# A nanobody against a DUF551 protein from Microvirga

An arginine, long and positively charged, marks the site on this target, a DUF551 domain-containing protein from Microvirga. It sits on a strand, near loops that offer small side chains and two adjacent phenylalanines. The binder was a 125-residue nanobody.

Target sequence: MVAIHEDTQDQANGRWRPMETAPKDGTEILCFTKYGDYEISHWRAVTQCWVSKRGFFVDATHWCPLPKPPVHI

Starting design: QVQLQESGGGLVQAGGSLRLSCAASGRTFSIFIMGWFRQAPGKEREFVAAILVGNGQTKYVDSVKGRFTISRDNSKNTVYLEMNSLKPEDTAVYYCGADLRSDGGSPIVKENWYWGQGTQVTVSS

Predicted starting complex, target first:
């Protein structure tokens, strides 16, 4: 009787996902760090770590995909 | 192109210490991460320690935390691995690795690793 709010949990989480579900294939993602800020980051498989686009190790709790670039002509 | 040369390996008794060095040389390059890796016979190469060149942040595998220290000479492309309280399980060929950035400003999303030839560390019980 414990799984009746699965849809509600997805809505309550919005765009943020637990870090353990983040892609480890080099895809850039938006990270929410344990310090409460935001970093665009990617996985580095050789050292098994997250690295921000700004060039430092990231300790993140949640992530979401980056939006596609705007399409304006 | 970068070339990496490890040194400082050898035979040591359990509880002993060793200091490994890795010098990066070659024509103009920008190093993002340098690190130490090891491979015991019949096992895959495993991550040991890494240092970010830009800010000096470090990462370690749990089995070496508190015993190993990675450091870097900021004026040269040289890293060190200070290994203390060595155990027989630390016996391996130790490889230096470097991940290069090509643009000078932003980290390369795609990894670009270069490897040394390795130095043997043997810890006798």
């Amino acid at each position: 009787m414990v799984a009746i709010h699965e849809d509600t949990q997805d809505q309550a989480n919005g765009r943020w996902r637990p870090m353990e579900t983040a892609p480890k294939d080099g895809t850039e993602i938006l990270c929410f760090t344990k310090y409460g800020d935001y970093e665009i980051s990617h996985w580095r498989a050789v050292t098994q770590c997250w690295v921000s686009k700004r060039g430092f190790f990231v300790d993140a709790t949640h992530w979401c995909p980056l939006p596609k670039p705007p399409v304006h002509i | 192109q970068v070339q990496l040369q490890e040194s400082g390996g050898g035979l040591v008794q359990a509880g002993g210490s060793l200091r490994l060095s890795c010098a990066a040389s070659g024509r103009t390059f920008s190093i993002f991460i340098m690190g130490w890796f090891r491979q015991a016979p019949g096992k895959e190469r495993e991550f040991v320690a890494a240092i970010l060149v830009g800010n000096g942040q470090t990462k370690y595998v749990d089995s070496v935390k508190g015993r190993f220290t990675i450091s870097r000479d900021n004026s040269k492309n040289t890293v060190y691995l200070e290994m203390n309280s060595l155990k027989p399980e630390d016996t391996a060929v130790y490889y230096c690795g470097a991940d290069l950035r090509s643009d000078g400003g932003s980290p390369i999303v795609k990894e670009n690793w270069y490897w040394g030839q390795g130095t043997q560390v043997t810890v006798s019980s």

All structures and binding changes here were predicted by computation, and none was observed in an experiment. Residues are numbered sequentially along each chain, without an antibody scheme. Each mutant carried a pair of binder edits and was compared with the reference, the best design up to that point. Edits were dropped unless described as kept.

## The pocket around the target's Arg44

The first mutant combined F32L and D103P. The binder's Phe32, in CDR1, lay against the target's Arg44, Val51 and Gly55, while Asp103 in CDR3 had no lasting contact. With these edits, the predicted association deteriorated. Leu32 reached only Arg44, and Pro103 stayed unengaged. New contacts formed elsewhere, but the binder's Ile108 lost its backbone hydrogen bond to Arg44. Leucine may have covered too little of this patch.

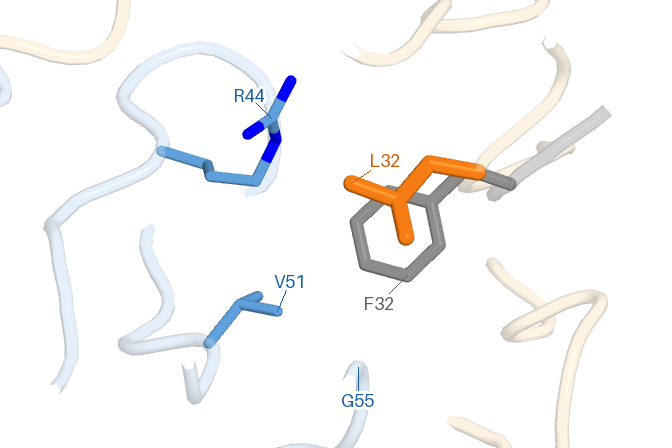
F32L beside the target's Arg44, Val51 and Gly55, with the old side chain gray, the new one orange and the target's residues blue. Throughout, dashed lines are the polar contacts of just the one model drawn; a bond that most other predictions lack is treated as absent in the text.

F32S and D99G altered the same ring and the binder's Asp99, a CDR3 residue salt-bridged to Arg44. Should both be adopted, the target was expected to be held far more weakly. No reliable pose emerged. The arginine had probably lost both its aromatic cover and its countercharge.

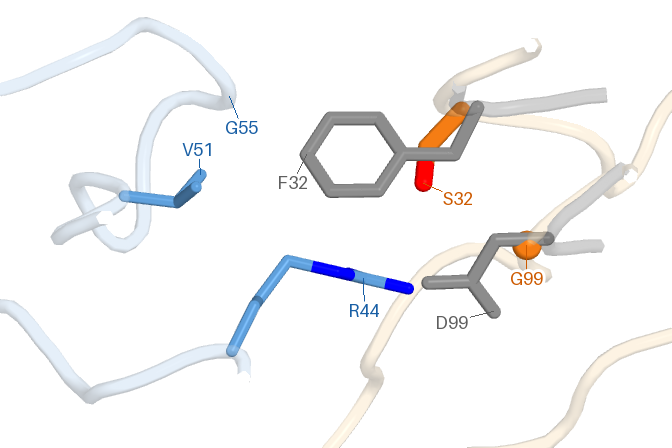
F32S and D99G with the target's Arg44, Val51 and Gly55.

## CDR2 and the target's Phe56 and Phe57

Q57I came with S106L. The binder's Gln57 rested against the target's Phe57 and hydrogen-bonded to its backbone, whereas Ser106 in CDR3 had no stable partner. The pair left a much weaker predicted binder, with an uncertain placement. Isoleucine's side chain cannot hydrogen-bond, which may have mattered.

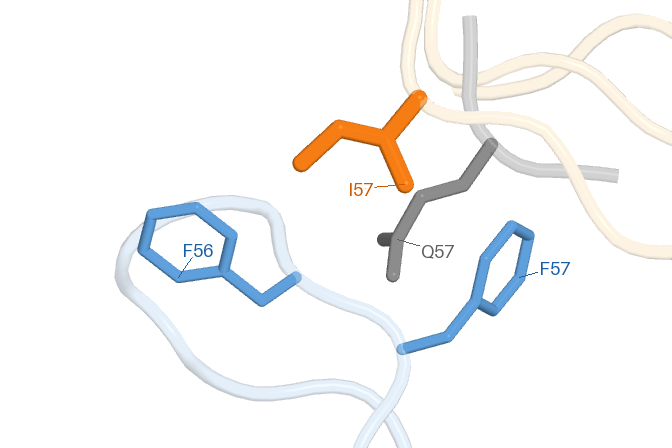
Q57I near the target's Phe56 and Phe57.

K59Y and P107F replaced the binder's Lys59, which lay along the target's Cys49 and Phe57, and Pro107, which grazed the target's Lys53. Applied together, they yielded a far looser binder in the model. The complex could not be placed with confidence, and either new ring might have crowded the interface.

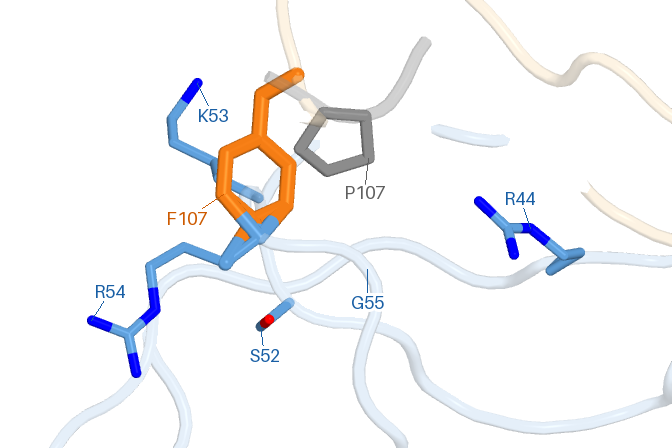
P107F with the target's Arg44, Ser52, Lys53, Arg54 and Gly55.

N55Y and S106V changed the binder's Asn55, which only brushed the target's Gly55 and Phe56, and the unengaged Ser106. The prediction was that they likely disfavored complex formation. No dependable pose was found, and the sparse original contacts did not explain the decline.

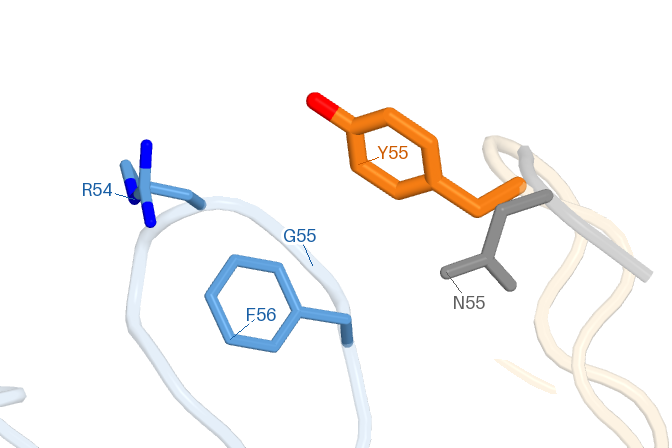
N55Y beside the target's Arg54, Gly55 and Phe56.

## CDR3 and the flanks of the site

I108L was paired with W113N. The binder's Ile108 made a backbone hydrogen bond to the target's Arg44, and Trp113 covered the target's Val46 and Thr47. Computational scoring placed this mutant below the reference. Leu108 merely skimmed Arg44, Asn113 kept only Val46, and the binder's Phe32 slipped off Gly55, though its Phe37 gained Thr47. The lost bond and the smaller side chain at 113 were both plausible causes.

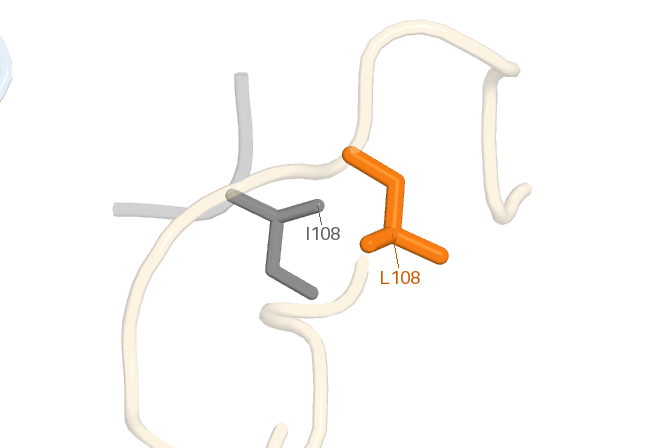
I108L, with the old binder laid onto the new pose and no target residue close enough to draw.

I33L and L52R changed the binder's Ile33, in light contact with the target's Arg44, Thr47 and Phe57, and Leu52, which leaned on Phe56 and Phe57. With them, modelled association seemed to worsen. Leu33 settled against Phe57, while Arg52 lay against the target's Gly55 and Phe56 and hydrogen-bonded to the backbone of Arg54 and Gly55. The binder's Lys59 gained a salt bridge to the target's Asp59, but Phe32 lost Val51 and Ile108 lost its bond to Arg44. The new polar contacts apparently did not repay those losses.

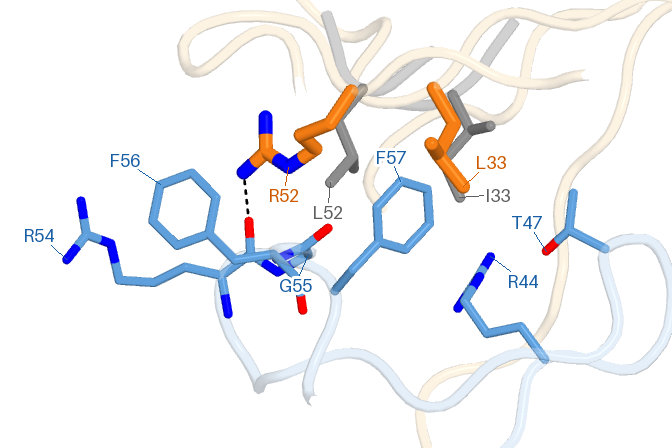
L52R and I33L with the target's Arg44, Thr47 and Arg54 through Phe57.

S106T and V109P altered the binder's free Ser106 and its Val109, which contacted the target's Glu28 and His42. Should they be adopted, the model predicted, the target would be held more tightly. Both were kept in a new reference. Thr106 brushed the target's Lys53, and Pro109 sat against Gly26 and His42. Proline restricts the backbone and may have steadied CDR3, although neither edit was tested alone.

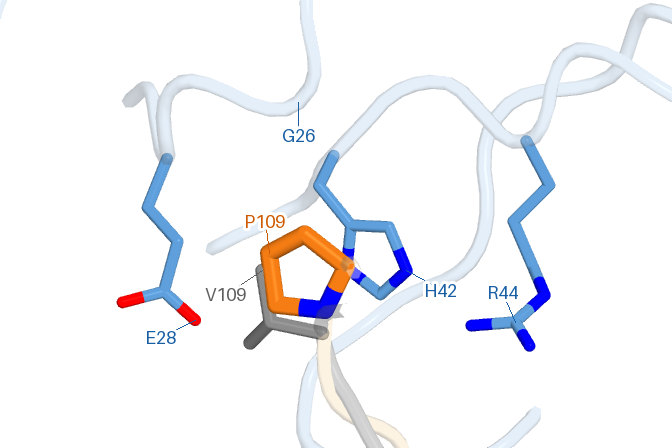
V109P among the target's Gly26, Glu28, His42 and Arg44.

L52V and P107T followed. The binder's Leu52 spanned the target's Phe56 and Phe57, and Pro107 now nestled against Val51, Lys53 and Gly55. The edits left a much weaker binder by prediction. Val52 reached only Phe57, Thr107 just grazed Lys53, and Pro109 lost Gly26, despite small gains elsewhere. Valine was perhaps too short, and threonine too flexible to preserve the loop's fit.

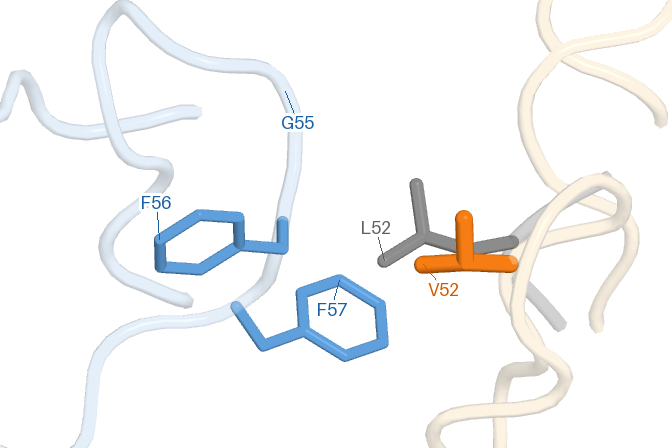
L52V next to the target's Gly55, Phe56 and Phe57.

N55G and K59W replaced the binder's Asn55, at the edge of the target's Phe56, and Lys59, which in this reference touched Phe57 and formed a salt bridge with the target's Asp59. They yielded a far looser predicted binder with no trustworthy pose. Tryptophan, like the earlier tyrosine, put an uncharged ring where a slender, positive chain had seemed to fit.

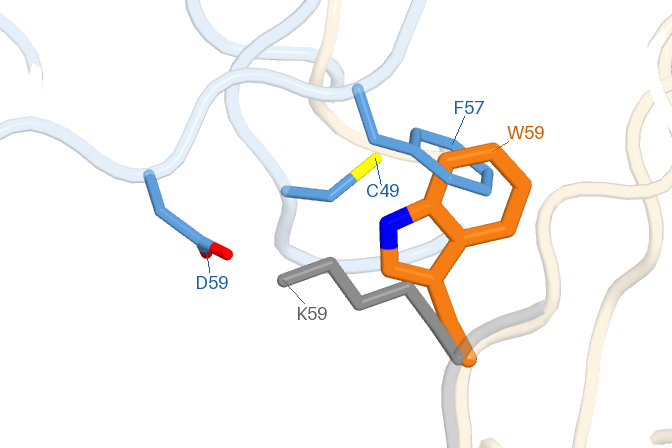
K59W laid onto the earlier design's pose, with the target's Cys49, Phe57 and Asp59.

## The polar contacts at Arg44, Ala45 and Val46

F32Y and D99G revisited the binder's ring over Arg44, Val51 and Gly55, and its salt bridge to Arg44. They were predicted to disfavor complex formation strongly, and the pose was unresolved. Keeping an aromatic ring did not rescue Gly99, which pointed toward the missing charge, though tyrosine's hydroxyl could also have interfered.

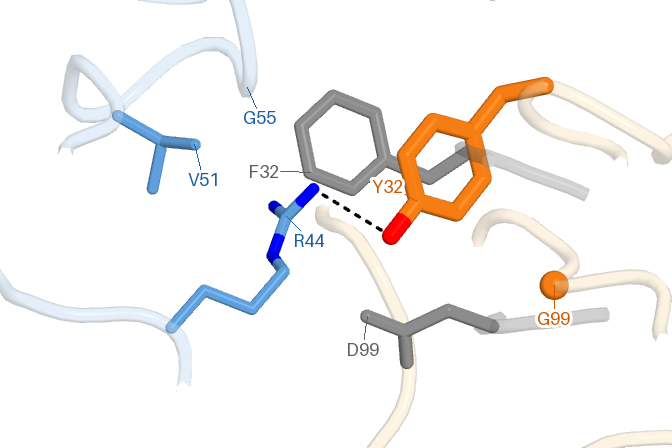
F32Y and D99G with the target's Arg44, Val51 and Gly55.

D99Q and I108M changed the binder residues that held Arg44 by salt bridge and by backbone hydrogen bond. Scoring of the model put them far below the reference, without a credible pose. Glutamine is polar but neutral, so it could not have replaced the ionic pairing.

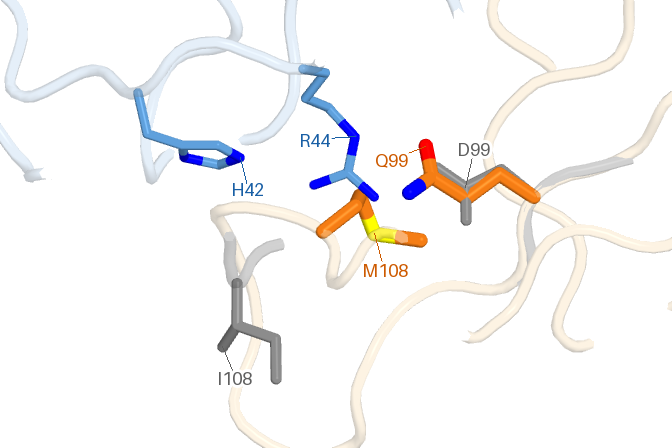
I108M and D99Q laid onto the earlier design's pose, with the target's His42 and Arg44.

F32L and L52R altered the binder's Phe32, over Arg44, Val51 and Gly55, and Leu52, against Phe56 and Phe57. With both, predicted association deteriorated sharply, and placement was uncertain. Each edit had accompanied thinner packing at its original site before, so their costs may have compounded.

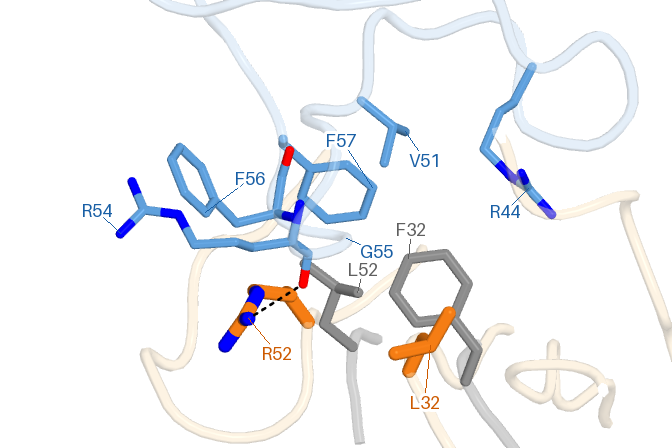
L52R and F32L with the target's Arg44, Val51 and Arg54 through Phe57.

I33Y accompanied E111P. The binder's Ile33 lightly touched Arg44, Thr47 and Phe57, while Glu111 in CDR3 lay against Arg44 and Val46 and hydrogen-bonded to the backbone of Ala45 and Val46. Should these be adopted, a far weaker hold was expected. No convincing pose appeared. Proline's side chain could not make those bonds, and tyrosine may have been too bulky.

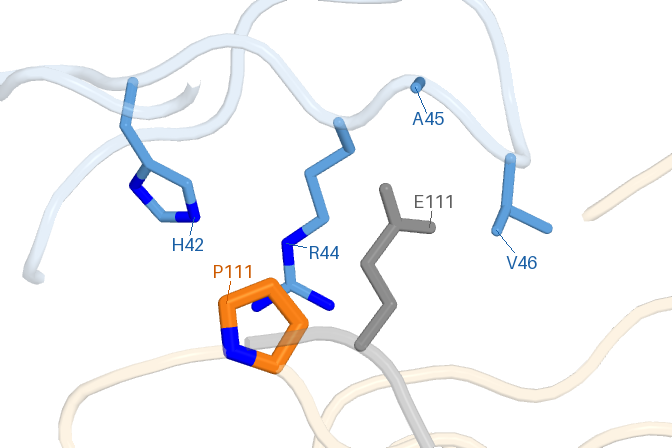
E111P near the target's His42, Arg44, Ala45 and Val46.

## The edges of the interface

F32L and K59E changed the binder's ring over Arg44, Val51 and Gly55, and its lysine beside the target's Phe57 and Asp59. They left a much weaker predicted binder whose position was unclear. Glutamate might have repelled Asp59, adding to any cost of Leu32.

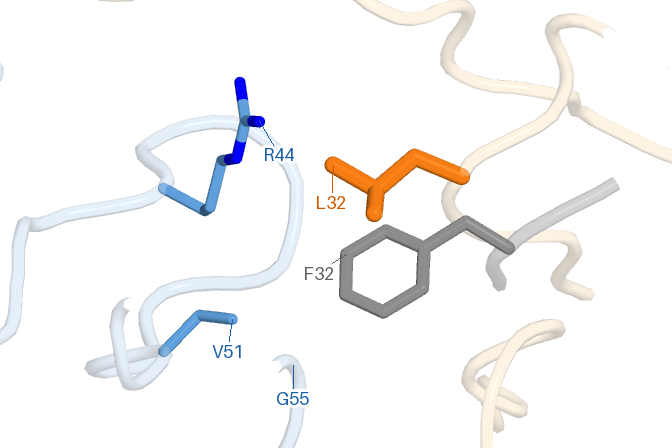
F32L with the target's Arg44, Val51 and Gly55.

T106S and P109I replaced the binder's Thr106, which brushed Lys53, and Pro109, against Gly26 and His42. Applied to the reference, they yielded a looser binder in the prediction. Ser106 lost contact, Ile109 only skimmed His42, Arg44 and Lys53, and the binder's Pro107 left Gly55. This fitted the idea that Thr106 and Pro109 helped seat the loop, without separating their roles.

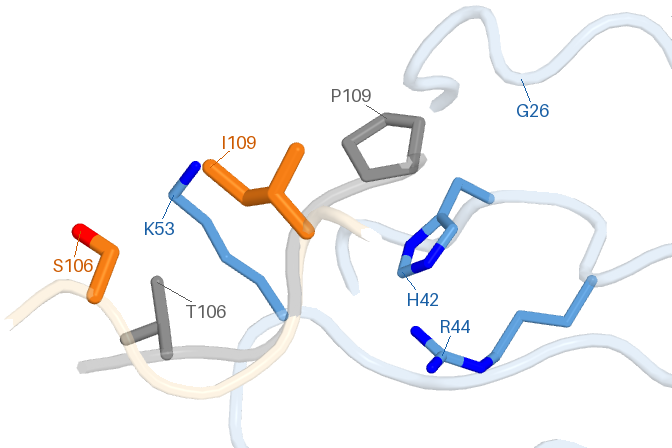
P109I and T106S with the target's Gly26, His42, Arg44 and Lys53.

Q57V and E111Q altered the binder's Gln57, bonded to the target's Phe57 backbone, and Glu111, bonded to that of Ala45 and Val46. By computation, they likely disfavored complex formation by a wide margin. No firm pose was obtained. Valine offers no side-chain hydrogen bond, and glutamine accepts them less strongly than glutamate, so both anchors may have suffered.

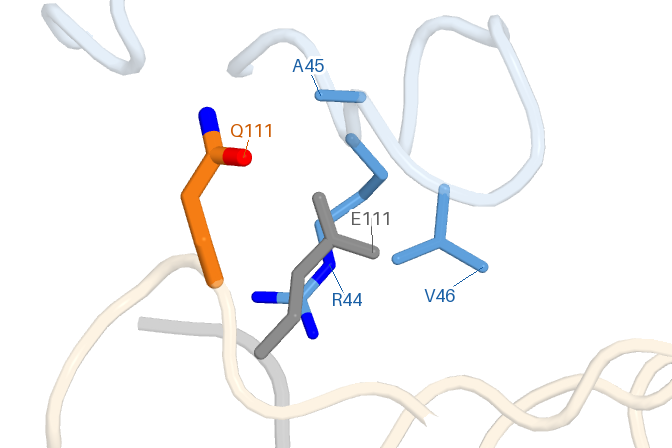
E111Q beside the target's Arg44, Ala45 and Val46.

L52I and I108T changed the binder's Leu52, against Phe56 and Phe57, and Ile108, with its backbone bond to Arg44. Scoring placed their predicted binding above the reference, and both were kept. Ile52 retained both rings, while Thr108 made backbone hydrogen bonds to the target's His42 as well as Arg44. Threonine shares isoleucine's branching near the backbone, which leucine and methionine lack, and may have suited the loop's shape. The credit could not be divided between the edits.

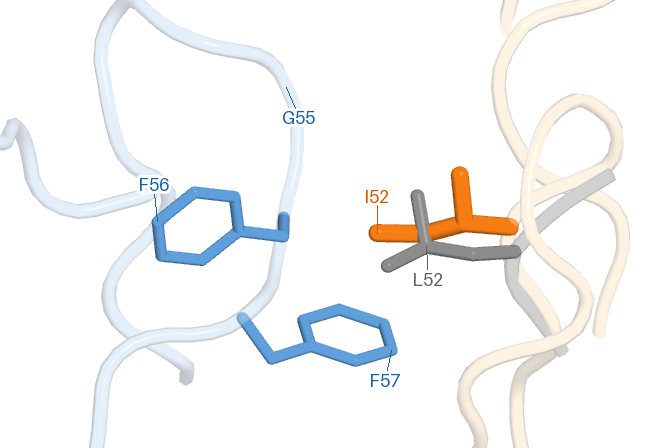
L52I with the target's Gly55, Phe56 and Phe57.

P107Q and E111G replaced the binder's Pro107, against Val51, Lys53 and Gly55, and Glu111, anchored at Arg44, Ala45 and Val46. With them, modelled association deteriorated greatly. Gln107 only grazed Arg44, Gly111 had no persistent contact, and Thr108 lost its bond to His42. CDR3 had probably lost support on both sides of Thr108.

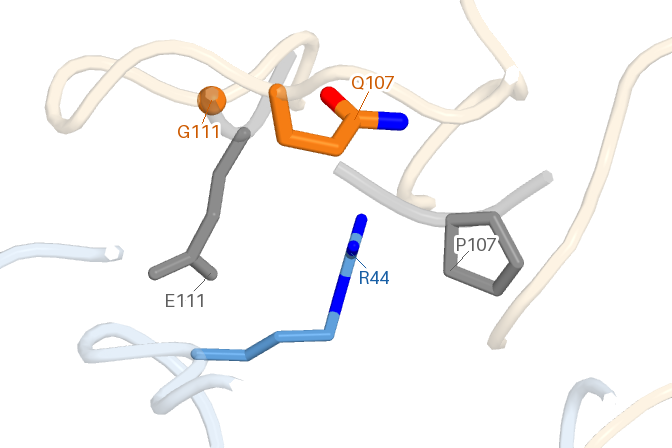
P107Q and E111G near the target's Arg44, with the old binder laid onto the new pose.

## What the target wants

The best design carried L52I, S106T, I108T and V109P. Its predicted binding was far better than the starting design's, although its modelled interface was only moderately confident.

Final design: QVQLQESGGGLVQAGGSLRLSCAASGRTFSIFIMGWFRQAPGKEREFVAAIIVGNGQTKYVDSVKGRFTISRDNSKNTVYLEMNSLKPEDTAVYYCGADLRSDGGTPTPKENWYWGQGTQVTVSS

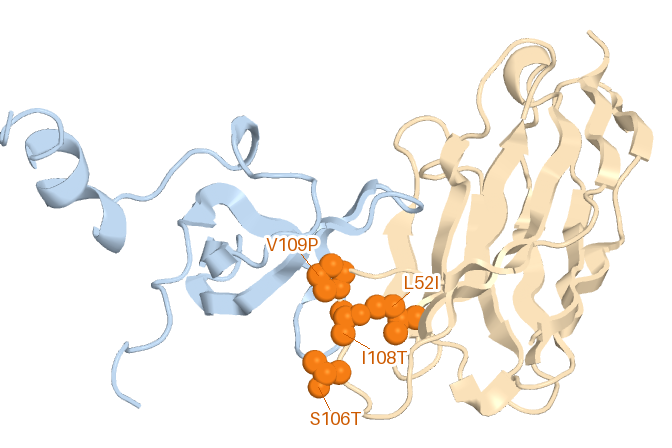
The final complex, with the target pale blue, the binder pale orange and side chains that differ from the start as orange spheres.

Because edits came in pairs, the preferences at single positions remain inferences. The predictions favored surrounding the target's Arg44 with phenylalanine at binder position 32, aspartate at 99 and glutamate at 111, the last also bonding to the backbone of Ala45 and Val46. In CDR3 they favored compact threonines at 106 and 108 and rigid prolines at 107 and 109, laying the loop against the target's Lys53, His42 and Gly26.

For the target's Phe56 and Phe57, they favored isoleucine at binder position 52, a hydrogen-bonding glutamine at 57 and lysine at 59. The binder's aromatic Phe37, Phe47, Trp113 and Trp115 covered the target's Val46 and Thr47, though only Trp113 was varied.

The predictions argued against removing the negative charge at binder position 99 or 111, shrinking the side chain at 32 or 113, placing valine or arginine at 52, using nonpolar residues at 57, putting rings or acids at 59, and replacing the proline at 107 or 109.